Substitutions in a minibinder against an Oceanithermus CarD family transcriptional regulator

The binder covered a surface of the target built mainly from beta strands, with adjoining loops and a short stretch of helix, where hydrophobic side chains lay among polar and charged ones. The target was a CarD family transcriptional regulator from Oceanithermus, or possibly one domain of it, and the binder was an 80-residue minibinder. All structures and binding effects described here were predicted by computation, and none was measured in a laboratory.

Target sequence: MAAMGFNVGDPVVYPAQGGGYIREIAEREVMGERNTYYVIELLRKPGTIMVPVEKAERLGLRPPLAGADRDALVRALGEARDLASGWPARQREIGRALSESDPLELARMLASLHRRHQLRPLSGTEHQQYRELVGILSEELALAENGDLQAAEAYLTERLNALADEA

Starting binder sequence: RRLEIEVHIDGDEIYFVFILRRDAKDEDEDEEEEEEELLRLLGRAVIAEIAKQLRKNGGSLTADEAKRIADKVLDRFLNQ

Predicted starting complex, target first:
Amino acid sequence: MAAMGFNVGDPVVYPAQGGGYIREIAEREVMGERNTYYVIELLRKPGTIMVPVEKAERLGLRPPLAGADRDALVRALGEARDLASGWPARQREIGRALSESDPLELARMLASLHRRHQLRPLSGTEHQQYRELVGILSEELALAENGDLQAAEAYLTERLNALADEA
Amino acid sequence: RRLEIEVHIDGDEIYFVFILRRDAKDEDEDEEEEEEELLRLLGRAVIAEIAKQLRKNGGSLTADEAKRIADKVLDRFLNQ
């Protein structure tokens, strides 16, 4: 049974649900059909994701960003935008970024919320969204290197503060 | 223990991504009760997906395809 691009131990990211390491490639019967699954042990939010091997690429399962793509992510932390002044529109912007799960847009949204917070208090909901963005991006950075989530979060926070000061 | 299911429809194919999140409060829940909750979530998820695809008009589902998917899921749900 061959893996479709990933092996046990490989770091992977599944959009919107999180990332981790391939723990097992397993055959399971689901709803009367036998399928092969990547069994992924999550890094940040403890748990397991089972993704069909044959559909993994279509579903967006990917390695963590590396090389130039990782550099682009880090640069995007300096690309804060003004968020909509009205609450409903602002919530739609934040929600779209979270649901779309594009790492660069997530980084830009994090930067945008970070800048807003320097100017005025975030609502409870916005603070929660901010923490989620930090978590998602810290996980991405950690998986690209050594899995050290605390170190990745510290790096992310330092870069956000440094880039905000330069603006 | 919290089980979430993504339901994906691609033409005639329906397939699943299973997400099991660990909860500090999860203390050996009854396996049968968990299976029933899984099947309820699955049924609602498939129906919601079919309705969403039909509303979008770009989901590539015909009425016959949507009916076949719904019948297949419900039939499996009822025959457990």

The binder's second strand paired with a target strand, through backbone hydrogen bonds from binder Phe18 and Leu20 to target Met50 and Thr48. Its first strand faced target Tyr14, Gln17, Arg58 and Leu59, and both of its helices touched target Met31. Each candidate was made from, and compared with, the incumbent, meaning the best design so far.

1. The first candidate changed valine 17 to leucine, leucine 20 to phenylalanine, arginine 21 to lysine and arginine 22 to glycine, and the predicted effect was strongly negative. In the incumbent's second strand, Val17 had rested against target Tyr14 and Leu59, Leu20 had paired with target Thr48, and Arg21 had hydrogen-bonded to target Gln17. In the following loop, Arg22 had formed a salt bridge with target Glu41. The candidate could not be placed reliably on the target, and no single substitution could be blamed from this result.

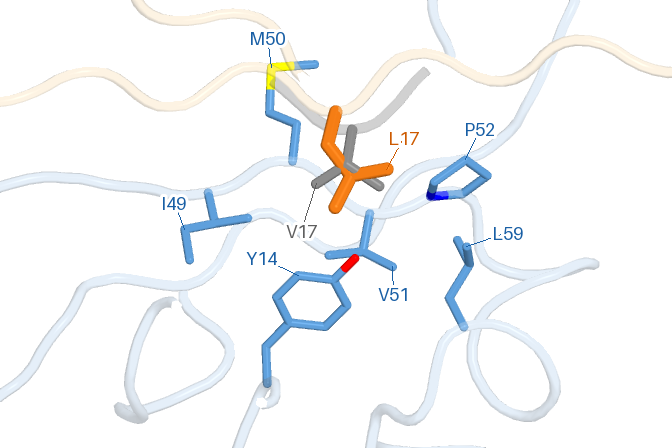
Binder valine 17 to leucine, with the old side chain in gray, the new one in orange, and target residues including Tyr14, Ile49 and Leu59 in blue. The close-ups each come from a single predicted structure, whose polar contacts are dashed; a bond that most other predictions lack is treated as absent in the text.

2. Changing glutamate 13 to leucine, phenylalanine 18 to leucine, arginine 21 to alanine and arginine 76 to lysine had a large negative predicted effect. Binder Glu13 had formed a salt bridge with target Lys55, Phe18 had nestled among target Val30, Tyr37 and Met50, and Arg76, in the second helix, had touched target Met31. No dependable model of the complex emerged. The loss of a charge pair, an aromatic ring and the Arg21 hydrogen bonds to target Gln17 may each have contributed.

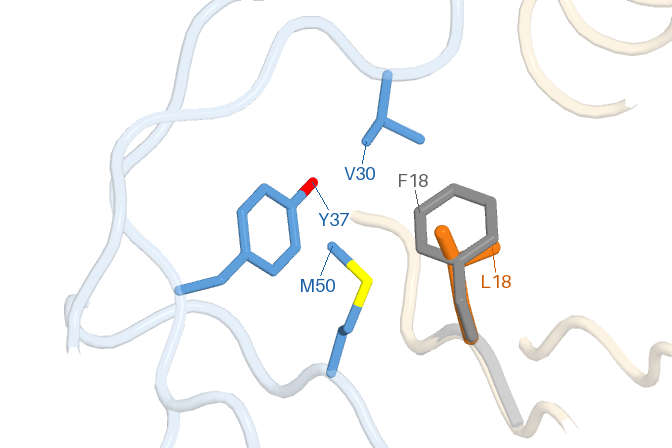
Binder phenylalanine 18 to leucine, beside target Val30, Tyr37 and Met50.

3. For tyrosine 15 to glutamine, in the second strand, the predicted effect was negative. The tyrosine had lain against target Lys55 and Leu59, whereas the glutamine met target Pro52 and Lys55. Binder Asp10 gained a salt bridge with target Lys55, but binder Phe18 and Leu42 lost touch with target Val30 and Met31, respectively. A small polar amide probably covered the hydrocarbon of this patch less well than an aromatic ring.

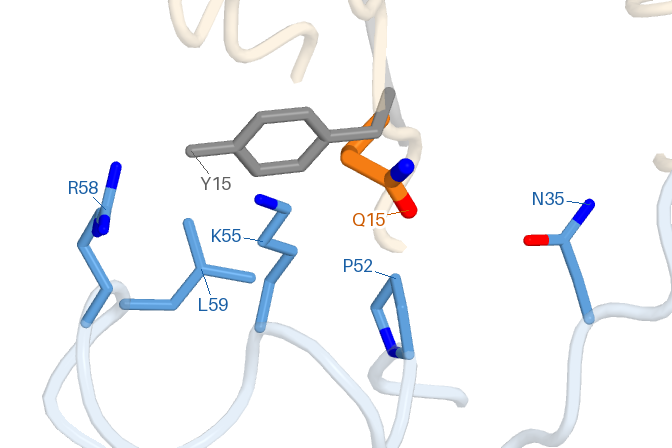
Binder tyrosine 15 to glutamine, near target Pro52, Lys55, Arg58 and Leu59.

4. The substitution of leucine 20 to phenylalanine was predicted to be neutral, and the incumbent stayed. The backbone hydrogen bond to target Thr48 persisted, and the new ring reached target Met50. Binder Glu32 gained a salt bridge with target Arg23 and binder Leu39 met target Met50, while binder Leu42 left target Met31. The position thus had room for a larger hydrophobic side chain, but the added contacts brought no evident benefit.

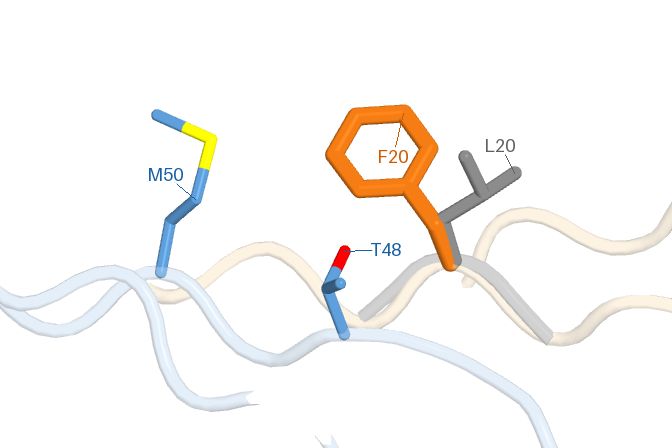
Binder leucine 20 to phenylalanine, with target Thr48 and Met50.

5. This candidate combined glutamate 13 to serine, phenylalanine 16 to serine, isoleucine 19 to phenylalanine and arginine 22 to asparagine. Its predicted effect was strongly negative. Binder Phe16 had leaned on target Met31, and Ile19 on target Gln17 and Ile49, while Glu13 and Arg22 had supplied salt bridges. The candidate's position on the target was too uncertain to assign new contacts. Lost charges, lost hydrophobic surface and crowding at position 19 were all plausible causes.

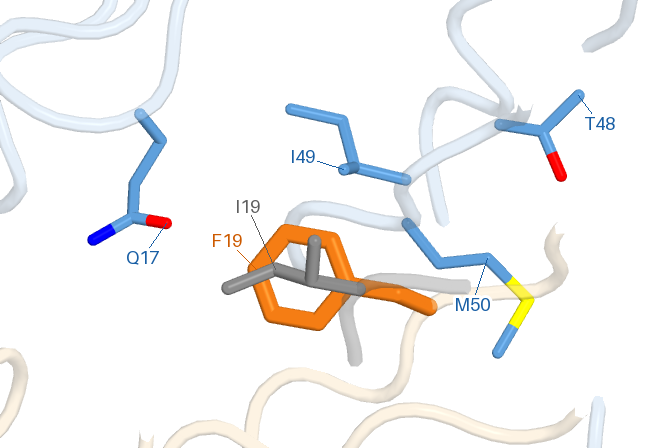
Binder isoleucine 19 to phenylalanine, among target Gln17, Thr48, Ile49 and Met50.

6. Arginine 21 to tyrosine gave a negative predicted effect. At the end of the second strand, the arginine had hydrogen-bonded to both the backbone and the side chain of target Gln17, and the tyrosine kept only the side-chain bond. Binder Tyr15 gained contact with target Pro52, but binder Phe16 and Leu42 parted from target Met31. Arginine, being flexible and rich in hydrogen-bond donors, probably suited this polar site better than a rigid ring bearing a hydroxyl.

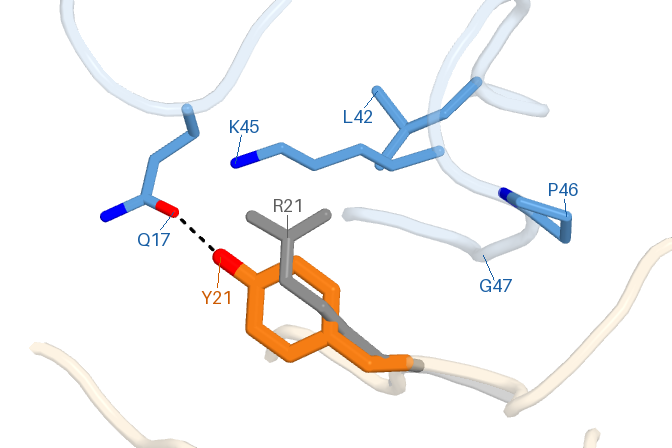
Binder arginine 21 to tyrosine, near target Gln17, Lys45 and Pro46.

7. The predicted effect of glutamate 6 to aspartate, in the first strand, was negative. The glutamate had hydrogen-bonded to target Tyr14 and Gln17 and had also lain against that tyrosine. With aspartate, no reliable binding arrangement was found. Because aspartate keeps the charge but is one methylene shorter, the result suggested that reach mattered here.

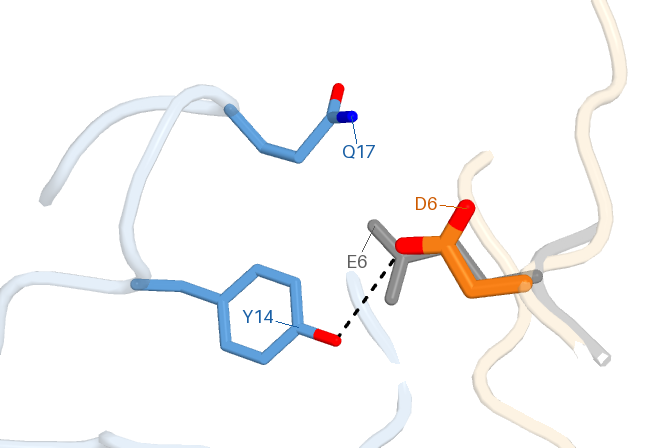
Binder glutamate 6 to aspartate, with target Tyr14 and Gln17.

8. Valine 17 to leucine, made alone, had a strongly negative predicted effect. The valine had fitted against target Tyr14 and Leu59, whereas the leucine variant had no trustworthy placement. Leucine is longer and lacks the beta branching that favors strands, so it may have overfilled a tight site or unsettled the strand. This substitution could by itself have accounted for the result of candidate 1.

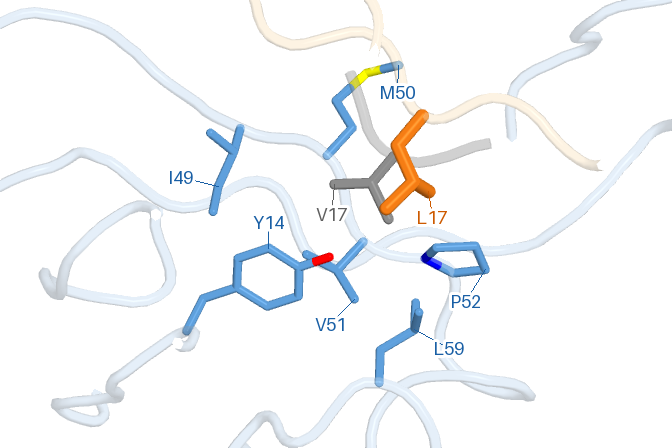
Binder valine 17 to leucine, surrounded by target Tyr14, Ile49, Val51, Pro52 and Leu59.

9. When tyrosine 15 was changed to glutamate, the predicted effect was negative. The glutamate still touched target Lys55, without forming a salt bridge, and no longer reached target Leu59. Binder Gln80 gained a backbone hydrogen bond with target Gly32, and binder Leu42 lost contact with target Met31. As with glutamine, the likely cost was the missing ring, for which a charge opposite to the lysine's did not compensate.

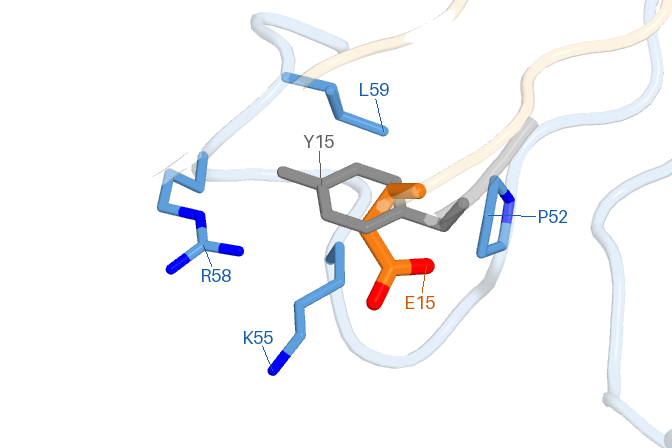
Binder tyrosine 15 to glutamate, beside target Pro52, Lys55, Arg58 and Leu59.

10. This candidate combined leucine 20 to isoleucine, glycine 43 to serine, isoleucine 47 to glycine and lysine 72 to arginine. The predicted effect was strongly positive, and it became the incumbent with all four substitutions. Binder Ile20 kept the backbone bond to target Thr48. The other three positions had made no stable contact with the target. Now Ser43, in the first helix, touched target Val30 and hydrogen-bonded to the backbone of target Met31, Gly47 only grazed that methionine, and Arg72, in the second helix, still had no lasting contact. Binder Ile14, Glu36 and Leu39 gained contacts with target Met31, Arg28 and Met50, respectively, while binder Leu42 left target Met31. The first helix appeared to have settled more fully against the target, although no substitution could be credited individually.

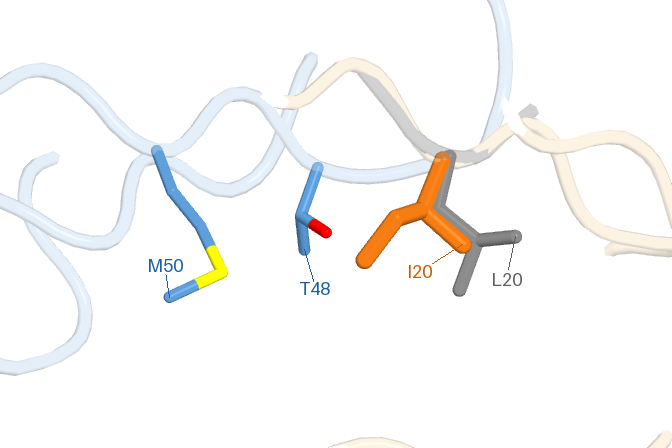
Binder leucine 20 to isoleucine, with target Thr48 and Met50.

11. Aspartate 10 to glutamate had an essentially neutral predicted effect and was not kept. Both acids formed a salt bridge from the first strand to target Arg58, and the longer glutamate also lay along that arginine. Side-chain length seemed to matter little here, perhaps because the flexible arginine could adjust to either partner.

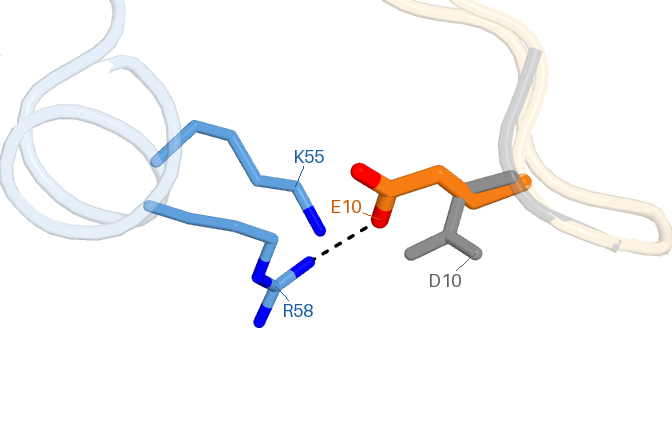
Binder aspartate 10 to glutamate, near target Lys55 and Arg58.

12. For glutamate 4 to lysine, the predicted effect was negative. Neither residue at this first-strand position made a lasting contact with the target, so the contacts did not explain the result. The charge reversal might have affected the binder's own fold or its longer-range electrostatics.

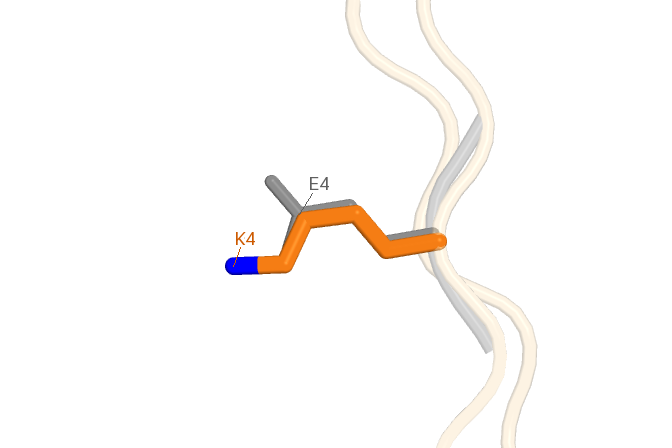
Binder glutamate 4 to lysine, with no target residue close enough to be drawn.

13. Together, isoleucine 14 to glutamate, tyrosine 15 to phenylalanine, leucine 39 to phenylalanine and arginine 40 to leucine produced a large negative predicted effect. Binder Phe15 preserved the tyrosine's contacts, but Glu14 hardly reached target Met31, and Leu40 only brushed target Arg28 and Glu29, where the arginine had rested on Glu29. Binder Leu39 had touched only target Met50, whereas Phe39 spread over target Arg28, Val30, Tyr37 and Met50, and binder Phe18 lost its packing against the last three. Binder Glu35 gained a hydrogen bond to target Thr48, and binder Glu36 approached the like-charged target Glu24. The new ring at position 39 may have displaced Phe18, although its effect was not isolated.

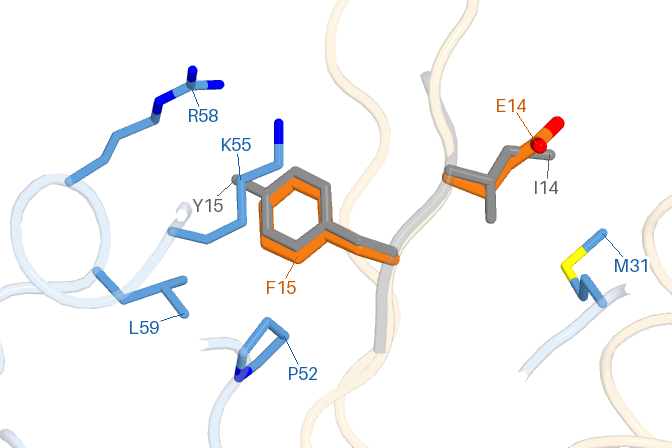
Binder tyrosine 15 to phenylalanine and isoleucine 14 to glutamate, with target Met31, Pro52, Lys55 and Leu59.

14. Glutamate 6 to glutamine left predicted binding about unchanged, and the incumbent was retained. The glutamine kept the hydrogen bond to target Tyr14 but lost the packing against it and the bond to target Gln17. Read alongside the aspartate result on the earlier incumbent, this suggested that a polar group able to reach target Tyr14 mattered more than a negative charge.

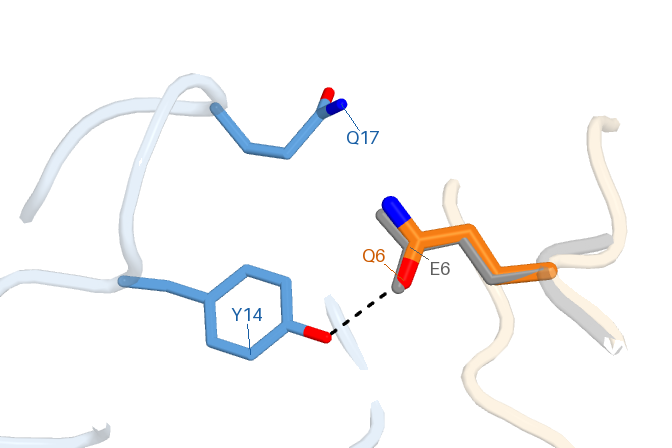
Binder glutamate 6 to glutamine, beside target Tyr14 and Gln17.

15. Phenylalanine 16 to leucine had a positive predicted effect and was carried forward. The leucine maintained this second-strand position's contacts with target Val30 and Met31, and its backbone gained a hydrogen bond to target Tyr37. Salt bridges formed from binder Asp10 to target Lys55 and from binder Arg40 to target Glu29. The smaller side chain may have let the strand sit closer. Binder Tyr15 lost contact with target Leu59, which suggested that this particular contact was dispensable.

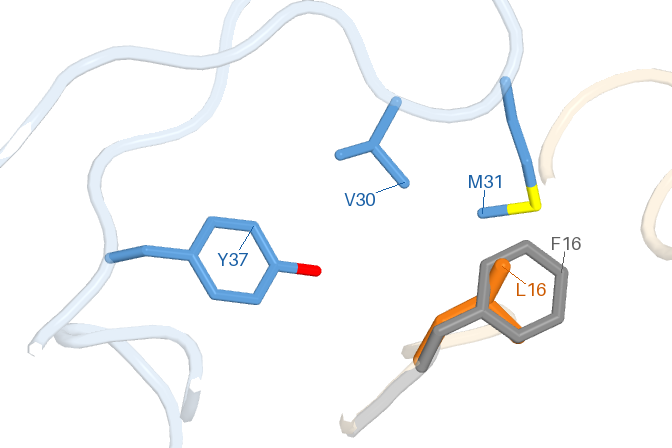
Binder phenylalanine 16 to leucine, near target Val30, Met31 and Tyr37.

16. With histidine 8 to phenylalanine, the predicted effect was positive, and the candidate replaced the incumbent. Both rings lay against target Leu59 from the first strand, and the nonpolar phenyl ring was probably a better partner for leucine than the polar imidazole. The gain came even though binder Glu6 no longer packed against target Tyr14 and binder Glu13 moved near the like-charged target Glu54.

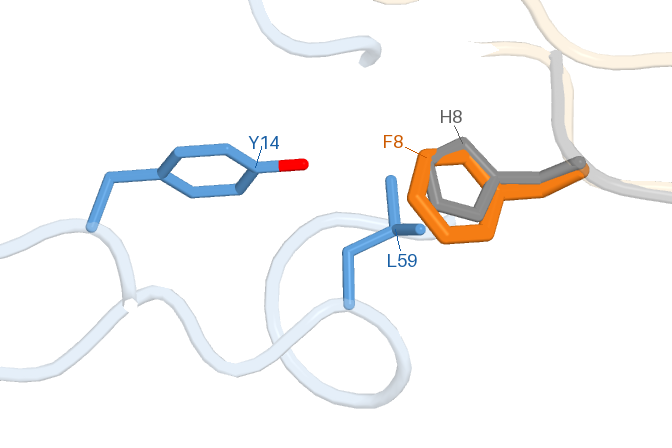
Binder histidine 8 to phenylalanine, with target Tyr14 and Leu59.

Candidate 16 was the best design overall. It differed from the start by Phe8, Leu16, Ile20, Ser43, Gly47 and Arg72. Their combined predicted effect was strongly positive, and the interface was modelled with confidence.

Final binder sequence: RRLEIEVFIDGDEIYLVFIIRRDAKDEDEDEEEEEEELLRLLSRAVGAEIAKQLRKNGGSLTADEAKRIADRVLDRFLNQ

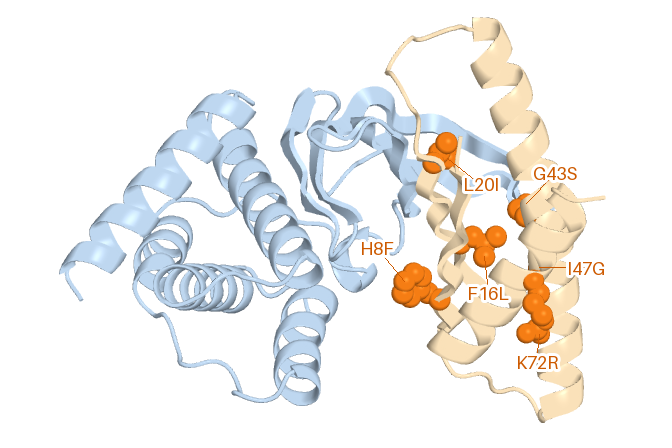
The whole final complex, with the target in pale blue, the binder in pale orange, and the side chains that differ from the start as orange spheres.

The predictions favored a binder whose second strand paired with target Thr48 and Met50 and carried closely fitted hydrophobic side chains: valine at 17 against target Tyr14, phenylalanine at 18 among target Val30, Tyr37 and Met50, and leucine at 16 beside target Val30 and Met31. Isoleucines at 14 and 19 added packing, though neither was varied alone. Aromatic rings were preferred at 15, against target Pro52 and Lys55, and at 8, against target Leu59. Around this core, the favored designs had arginine at 21 for target Gln17, glutamate or glutamine at 6 for target Tyr14, and either acid at 10 for target Arg58. Their first helix lay along target Arg28 to Met31, with Ser43 bonded to the target backbone and, in the final design, Glu36, Arg40 and Arg44 forming salt bridges.

The predictions disfavored leucine at binder position 17, a shorter acid at 6, glutamine or glutamate at 15, tyrosine at 21 and lysine at 4. Less certainly, because the evidence came from combined substitutions, they also argued against a charge at 14 and bulky rings at 19 or 39.